# Mutating a nanobody against endodeoxyribonuclease RusA

The target was endodeoxyribonuclease RusA from Planctomycetia, and the binder was a 118-residue nanobody.

Target sequence: MPHLEFTVDGPPVSNQTKDKANLRAWRDAIRSEAARCWAGKAPLKGRLKCTILNFHEGEYASLDDDNMVKPIRDAMNGLIYEDDSQICYSETIHISIDAPIRIRRASPILLAAYSKGDEFLYIRIDDLPDFLQLPQ

Starting nanobody: QVQLQESGGGLVQPGGSLRLSCAASGSTFPFDLMGWYRQVPGKERELVATISRKDRTNFADSARGRFTISRGNAKNTVYLQMNNLKPEDTAVYYCWSFLASDGYTQTWGQGTQVTVSS

Folding the sequences together gives this model.
Amino acid sequence: MPHLEFTVDGPPVSNQTKDKANLRAWRDAIRSEAARCWAGKAPLKGRLKCTILNFHEGEYASLDDDNMVKPIRDAMNGLIYEDDSQICYSETIHISIDAPIRIRRASPILLAAYSKGDEFLYIRIDDLPDFLQLPQ
Amino acid sequence: QVQLQESGGGLVQPGGSLRLSCAASGSTFPFDLMGWYRQVPGKERELVATISRKDRTNFADSARGRFTISRGNAKNTVYLQMNNLKPEDTAVYYCWSFLASDGYTQTWGQGTQVTVSS
């Protein structure tokens, strides 16, 4: 079981946007949903894995990973974890909402958001895995 | 209790077509997703196609371009039109549905056999 999983409506906002009010509103939306799900628990200690799936319209995402990820991770600082330096394993995937996906074993929360048919993000925090498979 | 009933399976020659139907009973709500999985003996069920409440579709690569999926006017009915059928499409086809408002409930039909053979 993950420590935290939730969804938010897309599209994500770039860390480099000139519209800083929009960026602040985006971070606030992330933090608000994370806080609702966290229900007042203390921030996690230790090393973590963060997974972010961006279900976007069109064939290609309009926003690169770095600019998408930073506002999201920053929004959870001091709430889910003390600092995002605790995230030692980061998994980010841009997925066209029309792409084939394996639905049967998908998280119910992810599946519920997916079934709405609009862009969304899925965000998940786990413990660091015991070991990693090296590239073959 | 929600029940799904498939129909339209059968024997067809390669290159032929079939249309599968799935009707749901016992639900007071439109499903969030409906669709079809298939199973070859000895293998896990695999996705064929789904359709959302907003008519957004998702297809397995093996079905893309040959199959279409649609909802009926009744909203709790789904159809799978299968064209240019190949022997590899031989399987039991299961209707499947998902409803978030009912505790993230997934429901399966009993299955209908599709056989593509000369």
């Amino acid at each position: 079981m993950p420590h935290l999983e939730f969804t938010v409506d897309g599209p994500p906002v770039s860390n480099q946007t000139k519209d800083k009010a929009n960026l602040r509103a985006w971070r606030d939306a992330i933090r608000s949903e994370a806080a609702r799900c966290w229900a007042g628990k203390a921030p996690l200690k230790g090393r973590l894995k963060c997974t972010i799936l961006n279900f976007h319209e069109g064939e290609y995402a309009s926003l690169d990973d770095d600019n998408m990820v930073k506002p999201i991770r920053d929004a959870m600082n001091g709430l889910i974890y003390e600092d995002d330096s605790q995230i030692c394993y980061s998994e980010t995937i841009h997925i066209s909402i029309d792409a084939p996906i394996r639905i049967r074993r998908a998280s119910p929360i992810l599946l519920a958001a997916y079934s709405k048919g609009d862009e969304f993000l899925y965000i998940r925090i786990d413990d660091l895995p015991d070991f990693l498979q090296l590239p073959q | 209790q929600v029940q799904l009933q498939e129909s339209g399976g059968g024997l067809v020659q390669p290159g032929g077509s079939l249309r599968l139907s799935c009707a749901a009973s016992g639900s007071t709500f439109p499903f969030d997703l409906m669709g079809w999985y298939r199973q070859v003996p000895g293998k896990e069920r695999e996705l064929v196609a789904t359709i959302s409440r907003k008519d957004r579709t998702n297809f397995a690569d093996s079905a893309r371009g040959r199959f279409t999926i649609s909802r009926g006017n009744a909203k709790n009915t789904v159809y799978l039109q299968m064209n240019n059928l190949k022997p590899e499409d031989t399987a039991v086809y299961y209707c499947w549905s998902f409803l978030a408002s009912d505790g993230y409930t997934q429901t399966w039909g009993q299955g209908t056999q599709v056989t593509v053979s000369s």

The site comprised a target helix, running from about P108 to K116, and neighbouring loops carrying I97 to R104 and the acidic E57 and D118. Numbering is sequential along each chain and follows no antibody scheme. All structures and effects on binding were predicted computationally, with none measured in a laboratory.

Each candidate was built on, and compared with, the best design so far, called the incumbent.

## T50S and N58G

In the binder's CDR2, T50 grazed target I103, while N58 lay lightly against target D98 to I101 and Y114. Once T50S and N58G were introduced, the nanobody became a weaker predicted binder.

No reliable bound arrangement emerged, so the new contacts were unknown. Trimming both side chains may have removed support for the target loop. The starting design remained the incumbent.

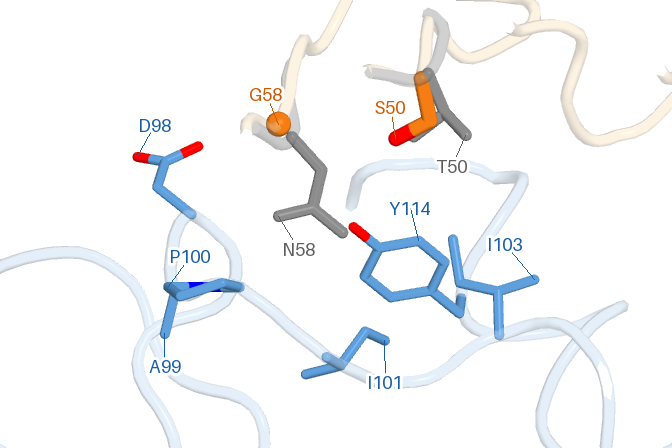
Binder T50S and N58G are overlaid on the earlier pose, with old side chains gray, new ones orange, and target D98 to I101, I103 and Y114 blue. The close-ups each come from a single predicted structure, whose polar contacts are dashed; only those that persist from model to model count as bonds in the text.

## D32S and L33F

In CDR1, binder D32 brushed target S115, and L33 rested against target Y114 and S115. The predicted effect of D32S with L33F was weaker binding.

The variant could not be placed confidently and was dropped. A phenyl ring may have fitted the helix less well than leucine, although D32S could also have contributed.

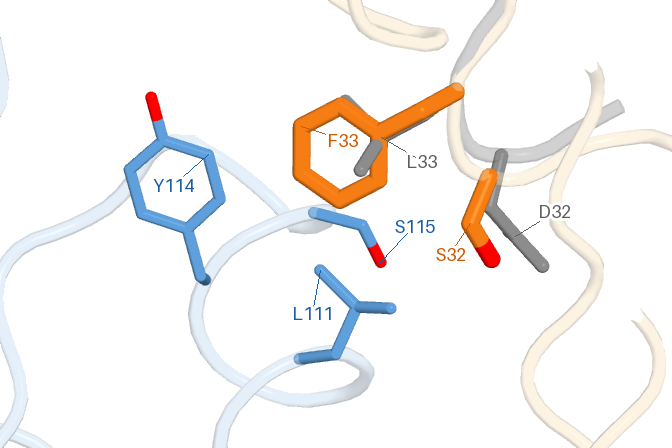
Binder D32S and L33F are overlaid on the earlier pose beside target L111, Y114 and S115.

## L33Y and S52Y

Tyrosines replaced binder L33, which sat against target Y114 and S115, and binder S52, which just reached S115. Predicted binding by this variant trailed that of the incumbent.

Its position on the target was uncertain, and it was set aside. Two bulky rings near the same helical turn may have crowded it.

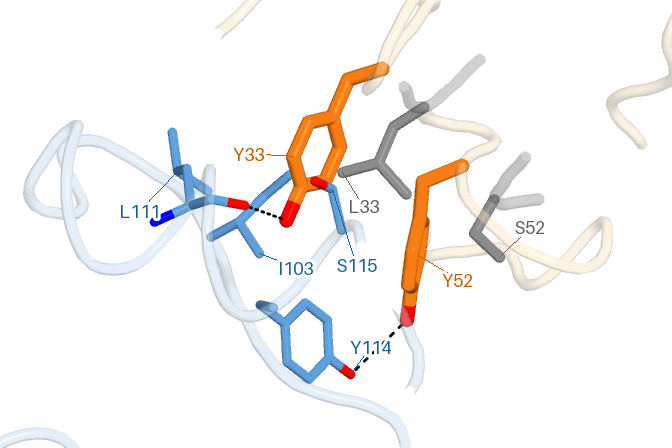
Binder L33Y and S52Y appear with target I103, L111, Y114 and S115.

## D32L and L33S

This candidate put leucine at binder position 32, where aspartate had skimmed target S115, and serine at 33, where leucine had met target Y114 and S115. The modelled complex held together less tightly than the incumbent's.

No dependable geometry was obtained, and neither mutation was kept. Possibly a leucine moved one position along could not replace the original contact.

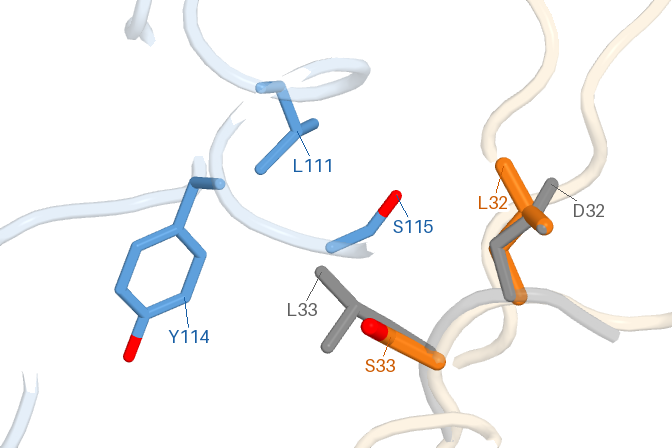
Binder D32L and L33S are superimposed on the earlier pose near target L111, Y114 and S115.

## N58S and F98H

Binder N58 lightly touched target D98 to I101 and Y114, while binder F98, in CDR3, pressed against target L111 and A112. The computed verdict on N58S with F98H was reduced binding.

The new contacts were unresolved, and the incumbent stayed. Histidine is smaller and more polar than phenylalanine, so it may have covered that nonpolar patch poorly.

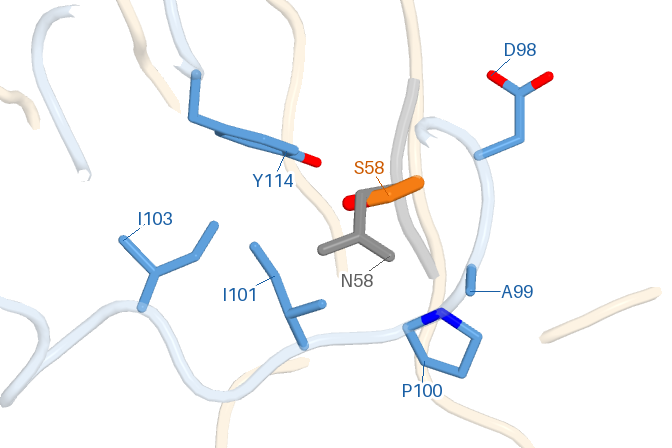
Binder N58S is overlaid on the earlier pose with target D98 to I101, I103 and Y114.

## N58S and F98Y

Serine again replaced binder N58 at the edge of the target loop, while binder F98, lying on target L111 and A112, became tyrosine. With this pair, predicted binding to the target got worse.

The variant lacked a trustworthy pose and was discarded. Burying tyrosine's hydroxyl without a partner can be costly, but the shared N58S could equally explain this result and the previous one.

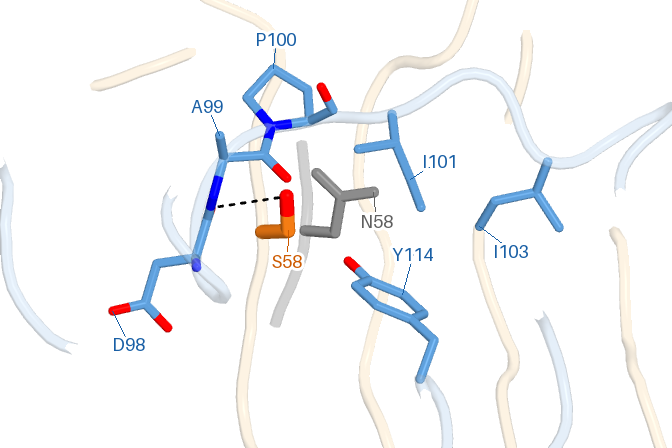
Binder N58S appears beside target D98 to I101, I103 and Y114.

## K54R and F98T

Binder K54 formed a salt bridge with target D118, and binder F98 covered target L111 and A112. Once K54R and F98T were introduced, the nanobody was predicted to become a weaker binder.

Its placement was unclear, and the pair was not retained. Arginine preserves the positive charge, which makes loss of the aromatic ring the likelier cause, though an unproven one.

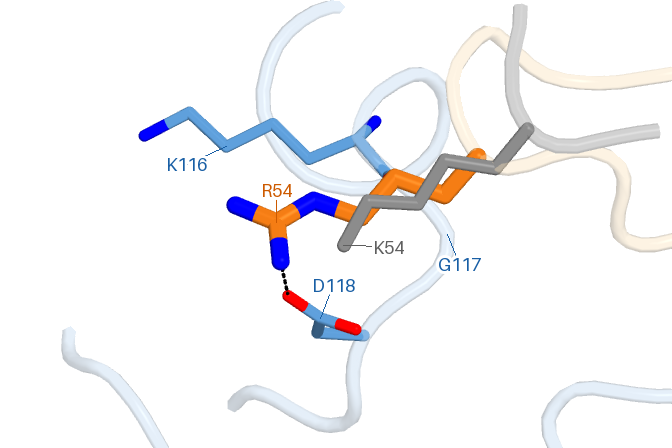
Binder K54R is shown with target K116, G117 and D118.

## L33Y and N58I

These mutations altered binder L33, seated on target Y114 and S115, and binder N58, in glancing contact with the loop around target P100. Their expected effect was that binding got weaker.

No contacts could be assigned, and the incumbent stood. Tyrosine may have been too large, while isoleucine removed an amide able to hydrogen-bond to exposed backbone.

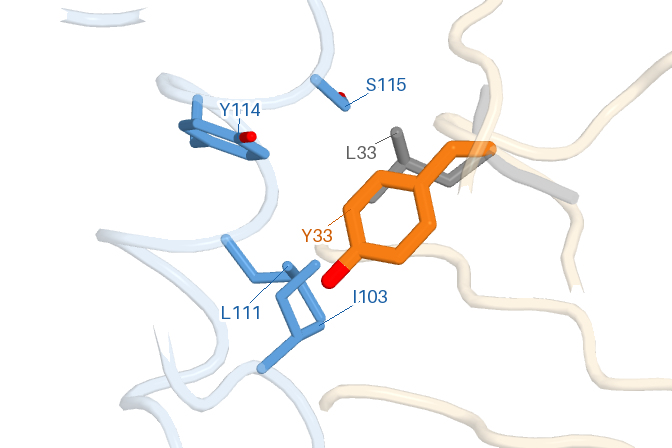
Binder L33Y is laid onto the earlier pose beside target I103, L111, Y114 and S115.

## L33V and F98Y

Both mutations were conservative, affecting binder L33 against target Y114 and S115 and binder F98 against target L111 and A112. Computed binding by the variant fell behind that of the incumbent.

It found no convincing pose and was dropped. The result suggested that at least one of these helix contacts was sensitive to small changes in shape or polarity.

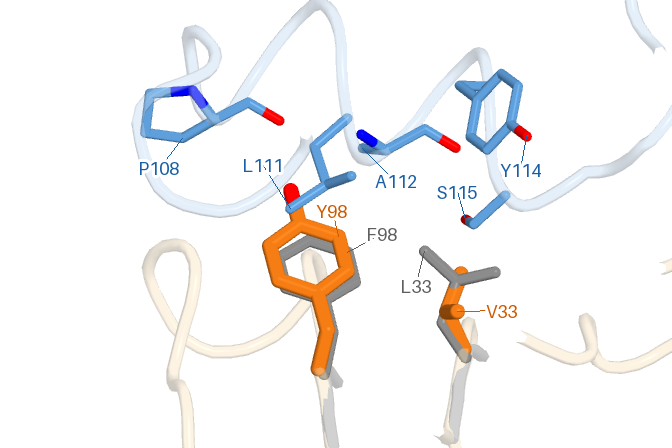
Binder L33V and F98Y are overlaid on the earlier pose with target P108, L111, A112, Y114 and S115.

## N58G and F59H

Binder N58 skirted target D98 to I101 and Y114, and its neighbour F59 grazed target P100. The complex with this variant was predicted to be less tight than the incumbent's.

The bound geometry remained uncertain, and neither mutation carried forward. Glycine may have loosened this part of CDR2, besides removing the amide.

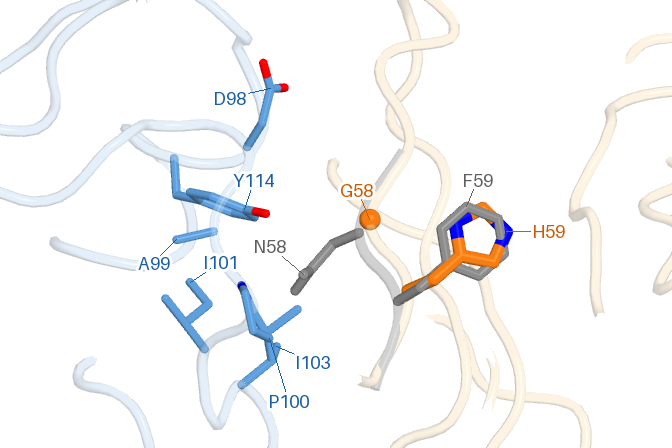
Binder N58G and F59H are superimposed on the earlier pose near target D98 to I101, I103 and Y114.

## L33R and F98E

Charged residues replaced binder L33 and F98, which between them had covered target L111, A112, Y114 and S115. The modelled verdict was reduced binding.

This variant had no reliable placement and was rejected. Charges give up favorable contact with water when buried, which probably suited this largely nonpolar helix face poorly.

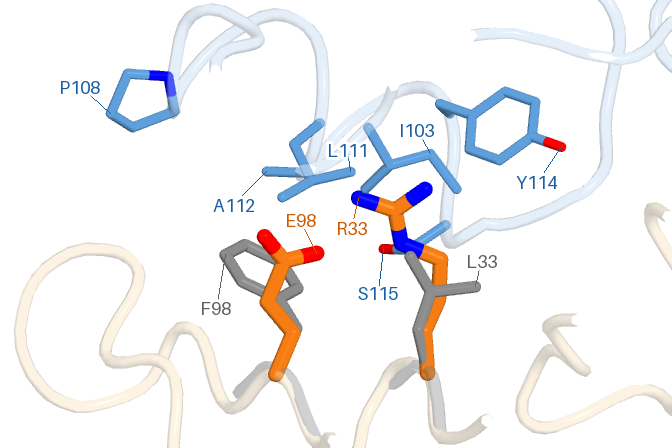
Binder L33R and F98E are laid onto the earlier pose with target I103, P108, L111, A112, Y114 and S115.

## L33G and T57A

Binder L33 leaned on target Y114 and S115, while binder T57 only just met target D98. When they became glycine and alanine, predicted binding got worse.

The new interface could not be defined, and the starting design remained the incumbent. Removing the leucine side chain plausibly left a gap against the helix.

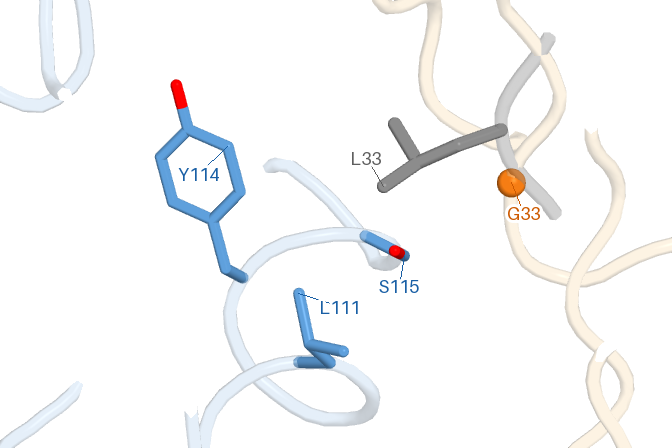
Binder L33G appears with target L111, Y114 and S115.

## S52N and D102G

Binder S52 made marginal contact with target S115, and binder D102, in CDR3, had no steady target partner. Once S52N and D102G were introduced, the nanobody became a far tighter predicted binder and the new incumbent.

Binder N52 hydrogen-bonded to the backbone of target S115, and the unchanged binder N58 gained a hydrogen bond to the backbone of target I97. Asparagine reaches farther than serine without tyrosine's bulk, which may explain its fit. Binder G102 made no steady contact, but removing a charge or freeing CDR3 could also have helped, so the credit belonged to the pair.

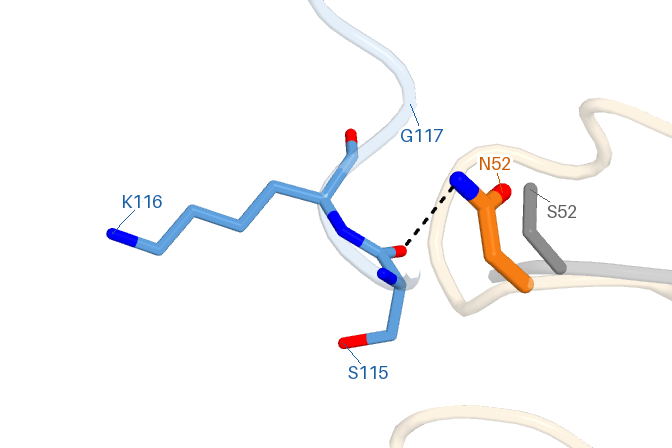
Binder S52N is shown beside target S115, K116 and G117.

## S101A and Q106E

In the new incumbent, binder S101 had no persistent target contact, and binder Q106 brushed target R104 and L111. The predicted effect of S101A with Q106E was weaker binding, so neither was kept.

Neither new residue held a steady contact, and the glutamate formed no salt bridge with target R104. Binder N58 also lost its bond to target I97, and binder W108 its packing against target R104. The pair may have shifted how the nanobody sat. A nearby opposite charge did not guarantee an ion pair.

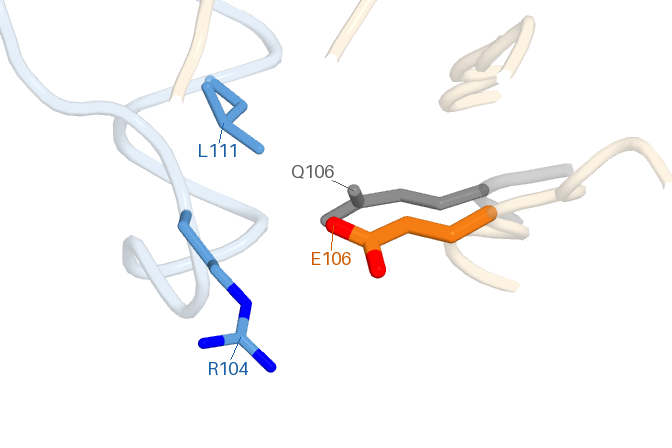
Binder Q106E appears with target R104 and L111.

## D55G and A100V

Binder D55 had no stable target contact, and binder A100 by now only grazed target A112. Predicted binding by this variant surpassed that of the incumbent, and both mutations were carried forward.

Binder V100 packed against target A112, whose small side chain plausibly left room for valine's extra methyl groups. Binder G55 had no steady partner, although removing an acid near an acidic part of the target might have contributed.

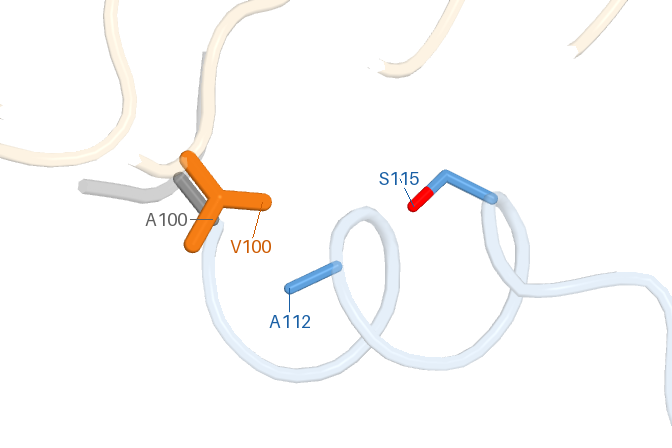
Binder A100V is shown with target A112 and S115.

## R53L and F59M

Binder R53 lacked a steady target contact, and binder F59 lightly touched target P100. The modelled complex with R53L and F59M held more tightly than the incumbent's, and this variant took its place.

Binder L53 still had no steady partner, and M59 only skimmed target P100. Binder N58 switched its backbone hydrogen bond from target I97 to target I101. Meanwhile, binder L33 lost its packing on target Y114, and binder E44 lost a salt bridge with target R102. These contacts did not clearly explain the gain.

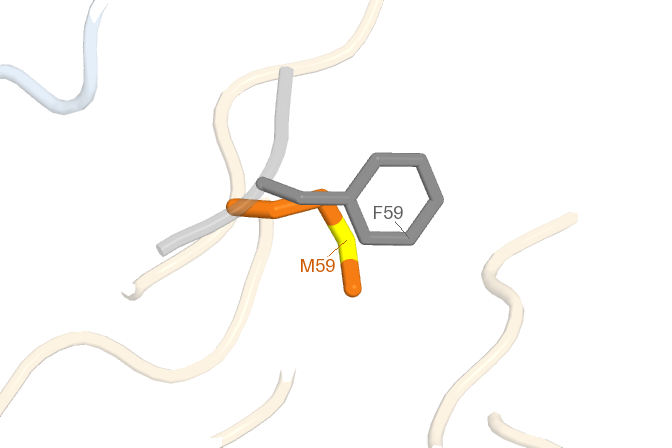
Binder F59M is shown with no target residue close enough to be drawn.

## The resulting design and what the target favored

The best design overall carried S52N, R53L, D55G, F59M, A100V and D102G. It was predicted to bind far better than the start, with a confidently modelled interface.

Final nanobody: QVQLQESGGGLVQPGGSLRLSCAASGSTFPFDLMGWYRQVPGKERELVATINLKGRTNMADSARGRFTISRGNAKNTVYLQMNNLKPEDTAVYYCWSFLVSGGYTQTWGQGTQVTVSS

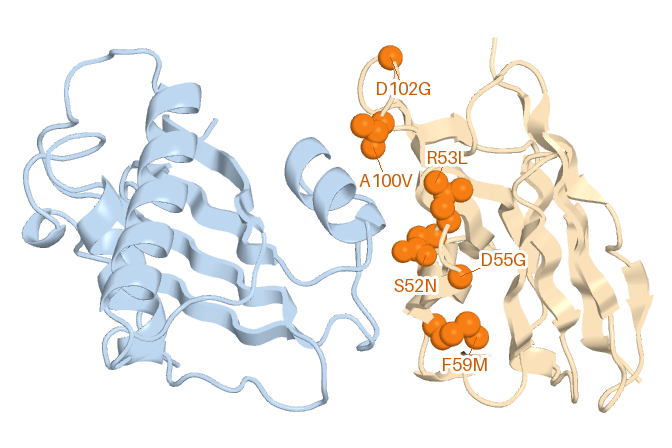
The whole final complex shows the target in pale blue and the binder in pale orange, with side chains that differ from the start as orange spheres.

The predictions favored nonpolar cover for the target helix. Binder L33 lay on target L111 and S115, binder F98 on target L111 and A112, and binder V100 on target A112. Other aromatic binder residues, never varied here, extended this surface: W96 met target I103 and L111, Y104 met target P108, I109 and A112, and Y37 and W108 met target R104.

Around that core, the models favored amides able to reach the target backbone, with binder N52, N58 and Q106 bonding to target S115, I101 and R104 respectively. Positive side chains matched the acidic loops, binder K54 pairing with target D118 and binder R56 with target E57 and D98.

The predictions disfavored every candidate that replaced binder L33, N58 or F98, as well as the pair containing Q106E. Because mutations always came in pairs, individual preferences remained inferences. On that evidence, the favored approach was to preserve leucine, asparagine and phenylalanine at those positions, avoid charges or gaps against the helix, and modestly extend small side chains at its edge, as at binder positions 52 and 100.